Researcher: A phenylalanine sits in a loop just past a helix of our target, an acylphosphatase from Planctomycetota, with charged and small residues nearby. The binder is an antibody Fv, numbered sequentially along each chain.

Target: MQTCKHVHYRGRVQGVGFRMTTKRIAEGFAVTGYVRNLPDGGVEVVASGESGEVAAFLAAVSERMGSLIREQTMADVACDSFSSFEIRI

Starting design: VH: EVQLVESGGGLVQPGGSLRLSCAASGFTFSLSPMHWVRQAPGKGLEWVASILPFKGKISYADSVKGRFTISADTSKNTAYLQMNSLRAEDTAVYYCARRHSYYDSSTGSAILPHYWGQGTLVTVSS VL: DIQMTQSPSSLSASVGDRVTITCRASQSIGSFLAWYQQKPGKAPKLLIYSASNLQSGVPSRFSGSRSGTDFTLTISSLQPEDFATYYCQQYDPSLPWTFGQGTKVEIK

The two are predicted to dock like this:
Amino acid sequence: MQTCKHVHYRGRVQGVGFRMTTKRIAEGFAVTGYVRNLPDGGVEVVASGESGEVAAFLAAVSERMGSLIREQTMADVACDSFSSFEIRI
Amino acid sequence: EVQLVESGGGLVQPGGSLRLSCAASGFTFSLSPMHWVRQAPGKGLEWVASILPFKGKISYADSVKGRFTISADTSKNTAYLQMNSLRAEDTAVYYCARRHSYYDSSTGSAILPHYWGQGTLVTVSS
Amino acid sequence: DIQMTQSPSSLSASVGDRVTITCRASQSIGSFLAWYQQKPGKAPKLLIYSASNLQSGVPSRFSGSRSGTDFTLTISSLQPEDFATYYCQQYDPSLPWTFGQGTKVEIK
């Protein structure tokens, strides 16, 4: 089952290697999408793939980066077509 | 029931070649990574190679680079390890192992390190 | 590259003893660490995953903990079936797998 999730991370998440680490974690999962810094000081992730794989990817991000994340919010979003998982500016 | 079955081990002379297979059964093919780990007699576990088919990423231990080639046939749920220019120090039980990526709501964990096959013995000797 | 330094390489203990084995990662791996038990002629058996989660069917005398990049496997009261070799493994999804050197637990 295809799923597409948006996650907004708040906390000490910019300037700490969050985006690069998220991209490296994504290399271990069958997900596409992006990670991006937001003007509010947060980071957003969009992930697309099979529902179990997307859930596992997002849980791995939280497990690795959890001490830096003060708050996160998640929503379902429209599935855009992505060819890879990239850092977006 | 999930099973990983290695095959292709045996006795080979130094300089020879073998091809190991690791067939997965018991569920539909996943794009999850597959790994080869070996253990020489009386020694510890040594990672050998990994393949991440969905990203096209392949990694090798320094001890086997240039001699071993990992590949996968996703339509057959099978990984392969082509071993060339074999040496006595390559003698080991070769395990395949598969990282299972799923969200386990009961523990909150993202991945499990995994199912292991029972191993296939490769002996390199004159 | 990441290194997993496991200690001790061997230990002798009696039934009923508390046994502690440590593993240190050369860089952060989060909680992506597993502990295995291996008996001669057998494949490794998973005991602990995610640093502290007990695998189904593993006795509760086994426990795992993490402090930064230091990880500990504890057997609270050693049983006869626990004499084996133990390995730690990092399995961070962004890294190649790495194993500790192993710890042989022998009867005293």

Modeller: That is target Phe29. All the structures and outcomes here are model predictions, untested by experiment.

Researcher: What about phenylalanine in place of heavy-chain Leu31 and glutamate in place of Pro33, both in CDR-H1?

Modeller: The ranking is essentially unchanged, so the starting design stays. The ring reaches target Ala30 and Glu50, where leucine has no steady contact, while position 33 only grazes target Gly28 either way. The added contact brings no net gain.

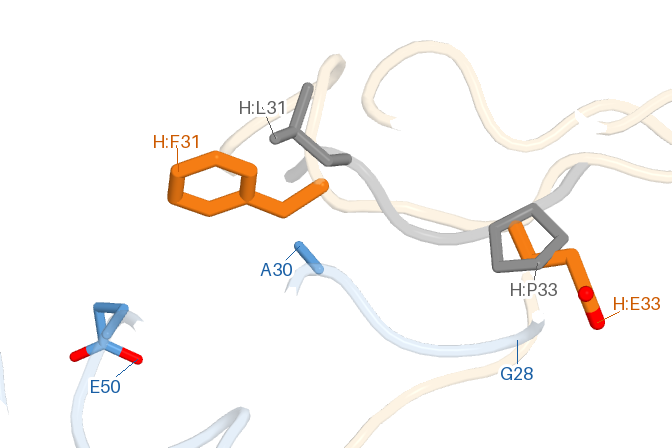
Heavy-chain Phe31 and Glu33 with target Gly28, Ala30 and Glu50; old side chains are gray, new ones orange and target residues blue. These views use one predicted model apiece and draw its polar contacts as dashes; only those that persist from model to model count as bonds in the text.

Researcher: And leucine in place of heavy-chain Ile111 in CDR-H3, with tyrosine in place of light-chain Ser28 in CDR-L1?

Modeller: They are predicted to be tolerated, with no advantage, and are not kept. Leucine loses isoleucine's contact with target Phe29, while tyrosine lies against target Arg64, which serine hardly reaches, and adds a backbone hydrogen bond. Loss and gain may cancel.

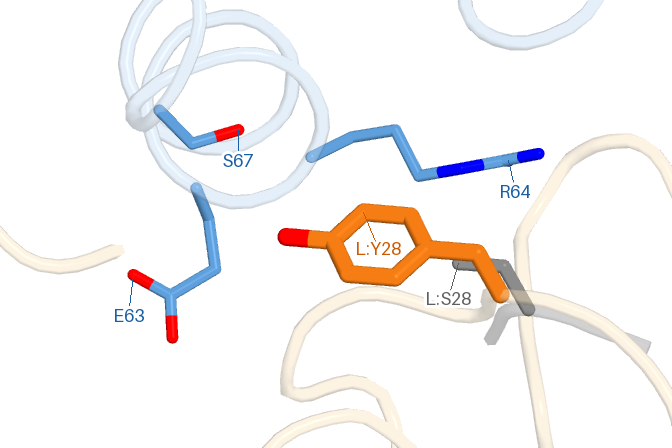
Tyrosine in place of light-chain Ser28, with target Glu63 and Arg64.

Researcher: Glutamate in place of heavy-chain Arg99 in CDR-H3, and asparagine in place of light-chain Ser50 in CDR-L2?

Modeller: That design ranks far worse, and no reliable pose emerges. Arg99 hydrogen-bonds to the backbone of target Gly28, and Ser50 to target Glu63. Glutamate cannot donate arginine's bond, a plausible cause.

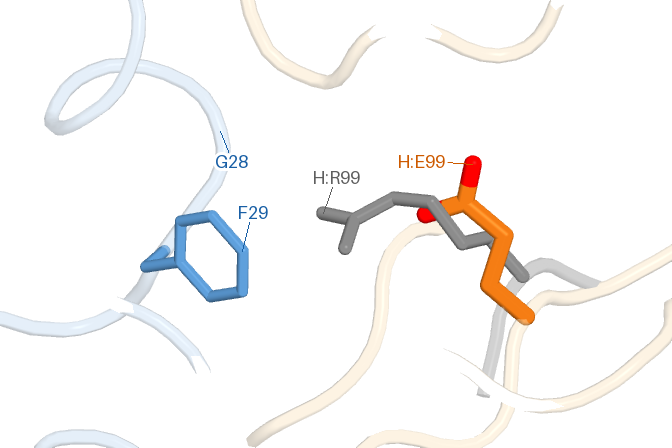
Glutamate in place of heavy-chain Arg99, with target Gly28 and Phe29.

Researcher: Aspartate in place of heavy-chain Tyr103 in CDR-H3, and asparagine in place of light-chain Ser94 in CDR-L3?

Modeller: This is superior by the score and becomes the best design so far. Tyrosine's contact with target Ala55 and Ala59 goes, but asparagine hydrogen-bonds to target Arg24, which serine merely rests against. Heavy-chain Ser109 also gains a bond to target Glu63. The polar gains may outweigh the lost packing.

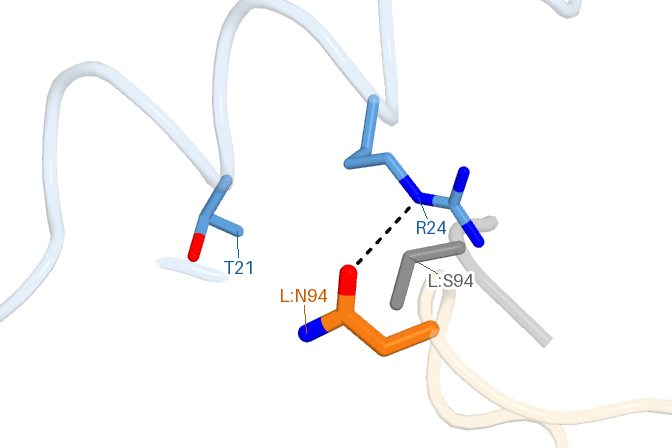
Asparagine in place of light-chain Ser94, with target Thr21 and Arg24, the old binder laid onto the new pose.

Researcher: From there, alanine in place of heavy-chain Leu52 and leucine in place of Phe54, both in CDR-H2?

Modeller: The pair is computed to be unfavorable. Position 52 keeps target Gly28 but loses Glu27, and position 54 keeps target Ala30 but loses Thr32. Smaller side chains probably cover this stretch less well.

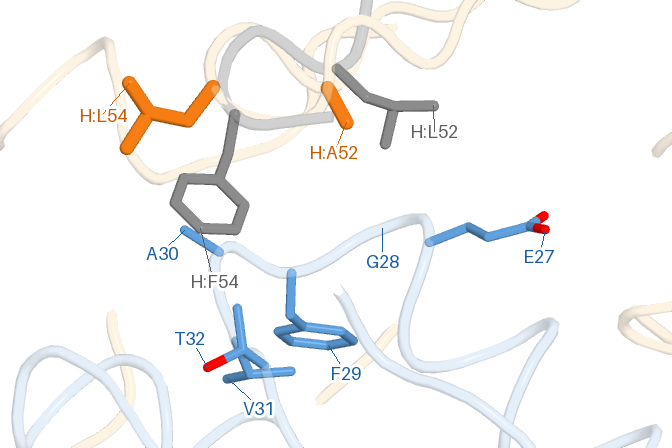
Heavy-chain Ala52 and Leu54, with target Glu27 through Thr32.

Researcher: Tyrosine in place of both heavy-chain Lys57 in CDR-H2 and light-chain Phe32 in CDR-L1?

Modeller: The design ranks worse. Removing lysine relieves a like charge near target Arg24 but forfeits the salt bridge to target Glu27. Light-chain Tyr32 keeps phenylalanine's contact with target Arg64 and loses that with Glu63. Either loss could matter.

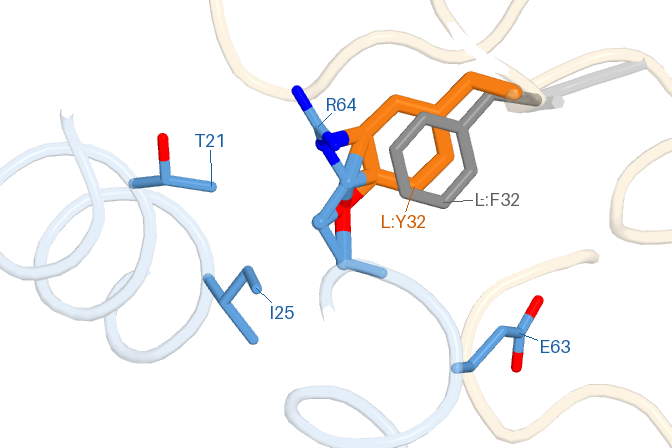
Tyrosine in place of light-chain Phe32, with target Glu63 and Arg64.

Researcher: Leucine in place of heavy-chain Lys55 in CDR-H2, with tryptophan in place of Arg99?

Modeller: These are predicted to be severely damaging, leaving no trustworthy pose. Lys55 lies along target Glu27 and bonds to the Val31 backbone. Arg99, besides its backbone bond, now touches target Phe29 and forms a salt bridge with Glu53. Neither replacement supplies a positive charge.

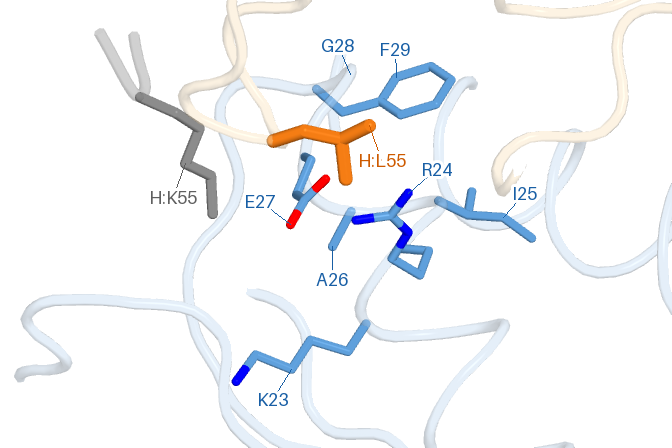
Leucine in place of heavy-chain Lys55, laid onto the earlier pose, with target Lys23 through Phe29.

Researcher: Tyrosine in place of both heavy-chain Arg99 and Ala110, in CDR-H3?

Modeller: By the score, that is far inferior, and the pose is uncertain. Ala110 fits against target Ala59 and Ala60, its backbone bonding to Glu63. A large ring may crowd that helix, though losing arginine's salt bridge could suffice.

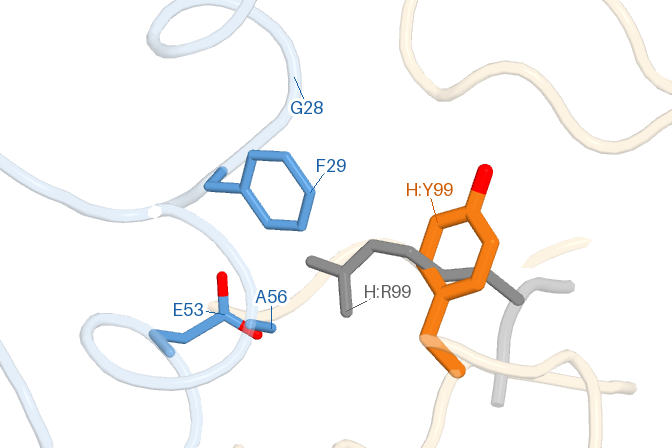
Tyrosine in place of heavy-chain Arg99, with target Gly28, Phe29, Glu53 and Ala56.

Researcher: Glutamate in place of heavy-chain Arg99, with tyrosine in place of Ile111?

Modeller: It ranks far worse, with no dependable placement. Glutamate would face target Glu53 with the same charge. Ile111 by now lies against target Ala60 and Glu63, but the effect of enlarging it cannot be separated out.

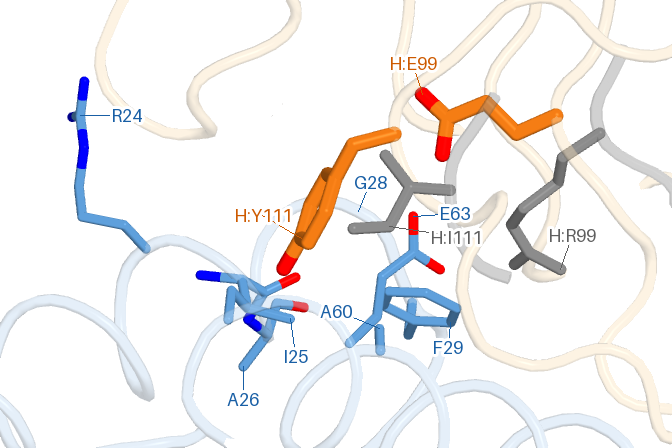
Heavy-chain Glu99 and Tyr111, laid onto the earlier pose, with target Gly28, Phe29, Ala60 and Glu63.

Researcher: Alanine in place of heavy-chain Leu31, and asparagine in place of Tyr102 in CDR-H3?

Modeller: The combination is computed to be strongly unfavorable. Neither residue at 31 makes steady contact. Tyr102 covers target Ala55 and Ala56, whereas asparagine only skims the helix. The pose shifts and Arg99 loses its backbone bond, so the ring may help seat the loop.

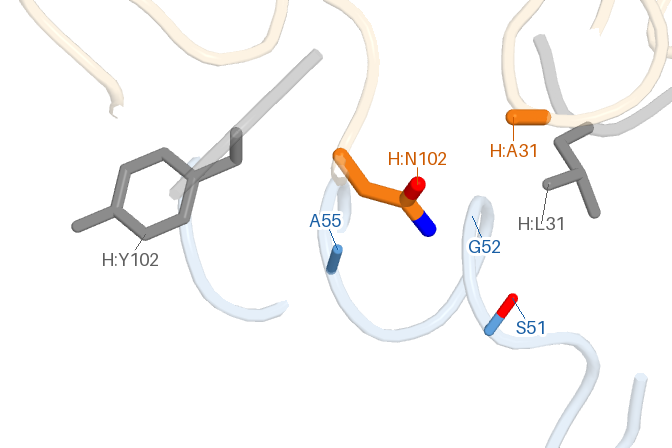
Heavy-chain Ala31 and Asn102, with target Ser51, Gly52 and Ala55, the old binder laid onto the new pose.

Researcher: Proline in place of heavy-chain Lys55, and aspartate in place of light-chain Ser50?

Modeller: This design is inferior by the score. Proline loses lysine's contact with target Glu27 and its bond to the Val31 backbone. Aspartate presses closer than serine to target Glu63, possibly adding repulsion.

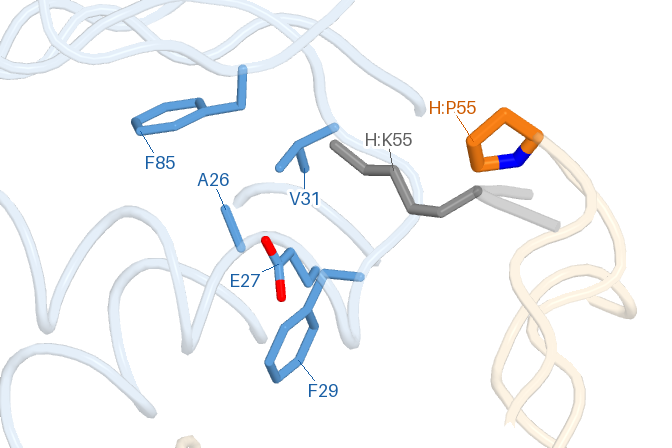
Proline in place of heavy-chain Lys55, with target Ala26, Glu27 and Val31.

Researcher: Histidine in place of heavy-chain Arg99, and arginine in place of Ala110?

Modeller: They rank far worse, and the complex has no convincing arrangement. Histidine is shorter and mostly neutral, a poor partner for target Glu53. Arginine at 110 may be too long for alanine's space beside target Ala59 and Ala60.

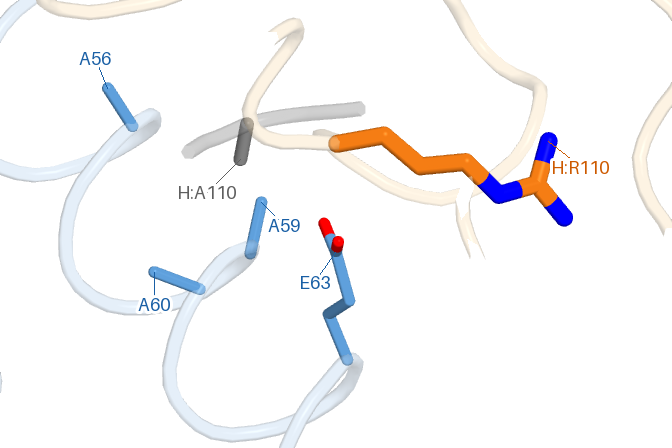
Arginine in place of heavy-chain Ala110, laid onto the earlier pose, with target Ala56, Ala59, Ala60 and Glu63.

Researcher: Tryptophan in place of heavy-chain Arg99, and leucine in place of light-chain Tyr91 in CDR-L3?

Modeller: The prediction is heavily damaging, again without a credible pose. Leucine cannot reproduce tyrosine's hydrogen bond to target Glu63. Still, every design lacking Arg99 has lost its pose, which implicates the arginine, although it never changes alone.

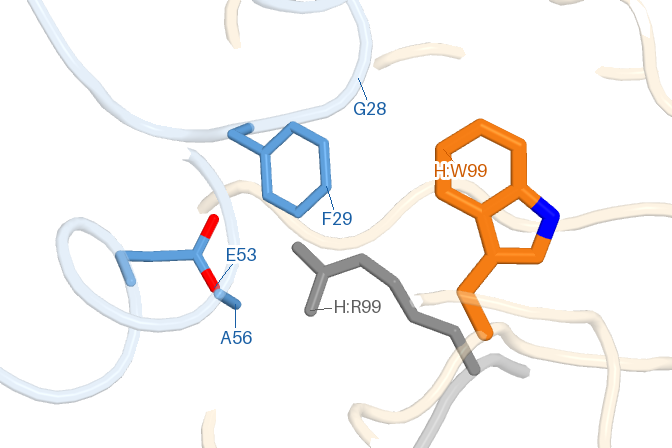
Tryptophan in place of heavy-chain Arg99, laid onto the earlier pose, with target Gly28, Phe29 and Glu53.

Researcher: Proline in place of heavy-chain Ala110 and valine in place of Pro113, both in CDR-H3?

Modeller: These are predicted to be advantageous, giving a new best design so far. The pose shifts: Pro110 meets target Ala55, Ala56 and Ala59, and heavy-chain Ser101 and Asp103 settle against the start of that helix. A compact ring may suit those alanines, enough to offset losing Lys57's salt bridge and Arg99's backbone bond. Position 113 has no steady contact either way, but could affect loop shape.

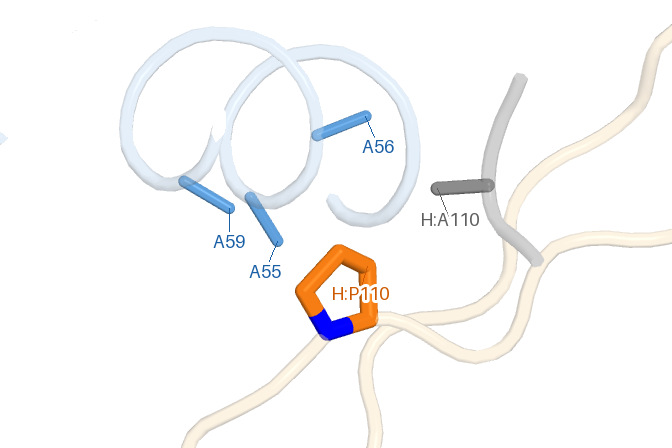
Proline in place of heavy-chain Ala110, with target Ala55, Ala56 and Ala59, the old binder laid onto the new pose.

Researcher: On that design, phenylalanine in place of heavy-chain Leu31 and arginine in place of Pro110?

Modeller: The result is far inferior by the score. Position 31 only brushes target Ala30, before and after. Arginine gives up proline's fit on the alanines, and heavy-chain Asp103 loses target Ser51 and Ala55. A long, charged side chain seems ill suited here, even though Arg99 regains its backbone bond.

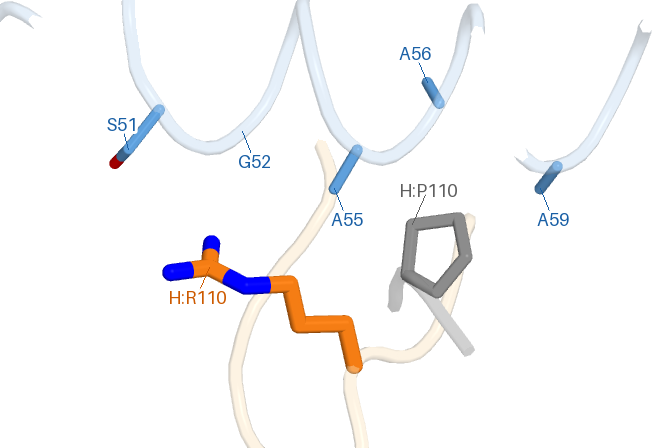
Arginine in place of heavy-chain Pro110, with target Ala55, Ala56 and Ala59.

Researcher: Phenylalanine in place of heavy-chain Leu52, and tyrosine in place of light-chain Gly30 in CDR-L1?

Modeller: This ranks far better and is now the best design so far. Phe52 extends leucine's coverage of target Gly28 and Phe29 to Ala30. Tyr30 lies against target Glu63 and Arg64, where glycine offers almost nothing. Heavy-chain Arg99 recovers its backbone bond, and Ser101 bonds to target Glu53. Both rings plausibly fill open space, and neither can take sole credit.

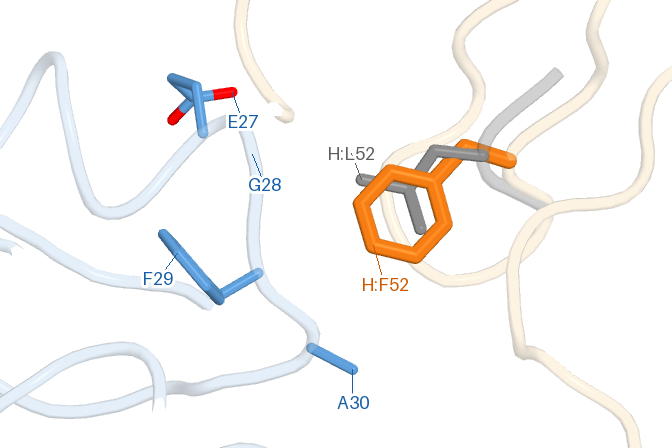
Phenylalanine in place of heavy-chain Leu52, with target Glu27 through Ala30.

Researcher: Then threonine in place of heavy-chain Asp103, and valine in place of light-chain Pro93 in CDR-L3?

Modeller: They are computed to be unfavorable. Threonine loosens aspartate's contact with target Ala55. Valine keeps proline's contacts with target Gly28 and Phe29 and adds Ile25, but heavy-chain Phe29 and Phe54 lose packing on the target loop, which may explain the decline.

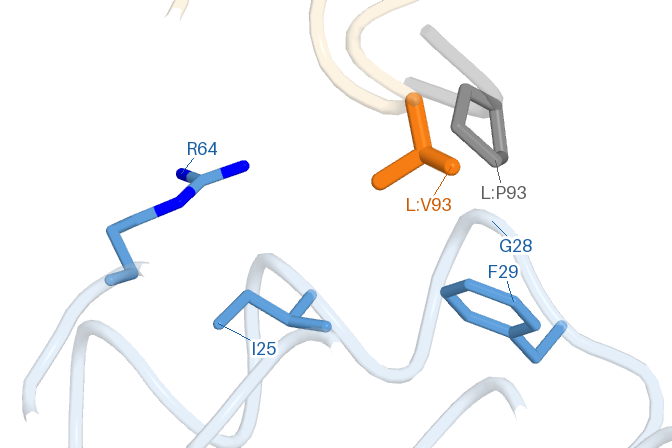
Valine in place of light-chain Pro93, with target Ile25, Gly28 and Phe29.

Researcher: Serine in place of heavy-chain Tyr102, with valine in place of light-chain Pro93?

Modeller: That ranks far worse. The pose shifts, and valine touches target Ile25 while losing Gly28 and Phe29. Tyr102 hardly reaches the target by this stage, so its contacts do not explain the steeper drop; it may support the loop's shape.

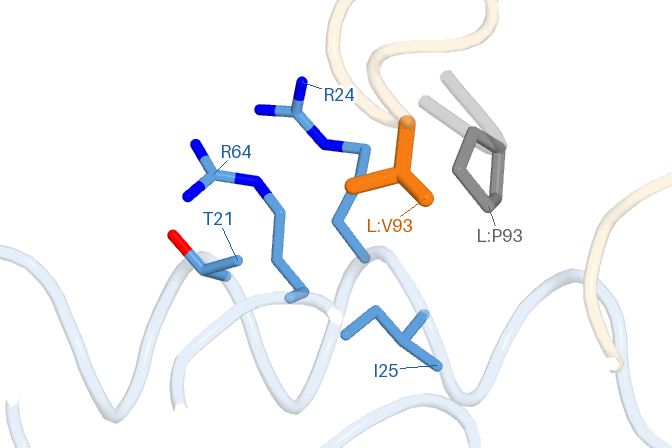
Valine in place of light-chain Pro93, with target Arg24, Ile25 and Arg64, the old binder laid onto the new pose.

Researcher: Which design comes out best overall?

Modeller: The one carrying heavy-chain Phe52, Asp103, Pro110 and Val113 with light-chain Tyr30 and Asn94. It ranks far better than the start, with a confidently predicted interface.

Final design: VH: EVQLVESGGGLVQPGGSLRLSCAASGFTFSLSPMHWVRQAPGKGLEWVASIFPFKGKISYADSVKGRFTISADTSKNTAYLQMNSLRAEDTAVYYCARRHSYDDSSTGSPILVHYWGQGTLVTVSS VL: DIQMTQSPSSLSASVGDRVTITCRASQSIYSFLAWYQQKPGKAPKLLIYSASNLQSGVPSRFSGSRSGTDFTLTISSLQPEDFATYYCQQYDPNLPWTFGQGTKVEIK

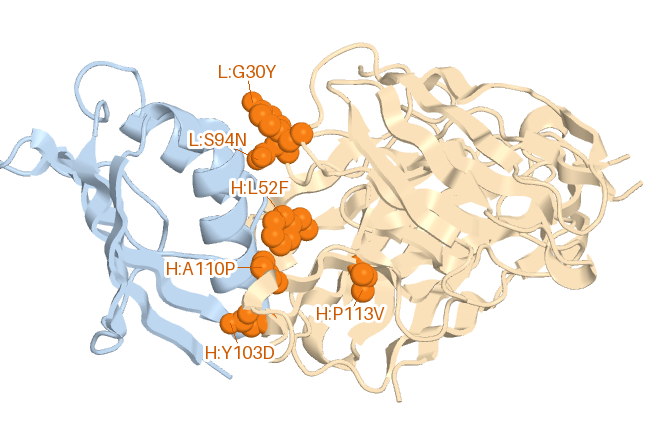
The whole final complex, target pale blue and binder pale orange, with side chains that differ from the start as orange spheres.

Researcher: So what does this target want from a binder?

Modeller: The predictions favor aromatic cover over target Gly28 through Thr32, from heavy-chain Phe29, Phe52 and Phe54, with light-chain Pro93 alongside. They favor long, positive hydrogen-bond donors there too: heavy-chain Arg99 for the target's Gly28 backbone and Glu53, and Lys55 for its Ala26 and Val31 backbone.

The target's alanine-rich helix suits a compact residue such as heavy-chain Pro110. At target Glu63 and Arg64, light-chain Tyr30 supplies packing, Arg66 and Asp92 the complementary charges, and Ser31 and Asn94 hydrogen bonds, with Asn94 also reaching the Arg24 backbone.

Since the mutations come in pairs, individual blame remains an inference. The predictions argue against replacing heavy-chain Arg99 or Lys55, shrinking the side chains at heavy-chain 52, 54 or 102, putting a bulky residue at heavy-chain 110, or trading light-chain Pro93 for valine.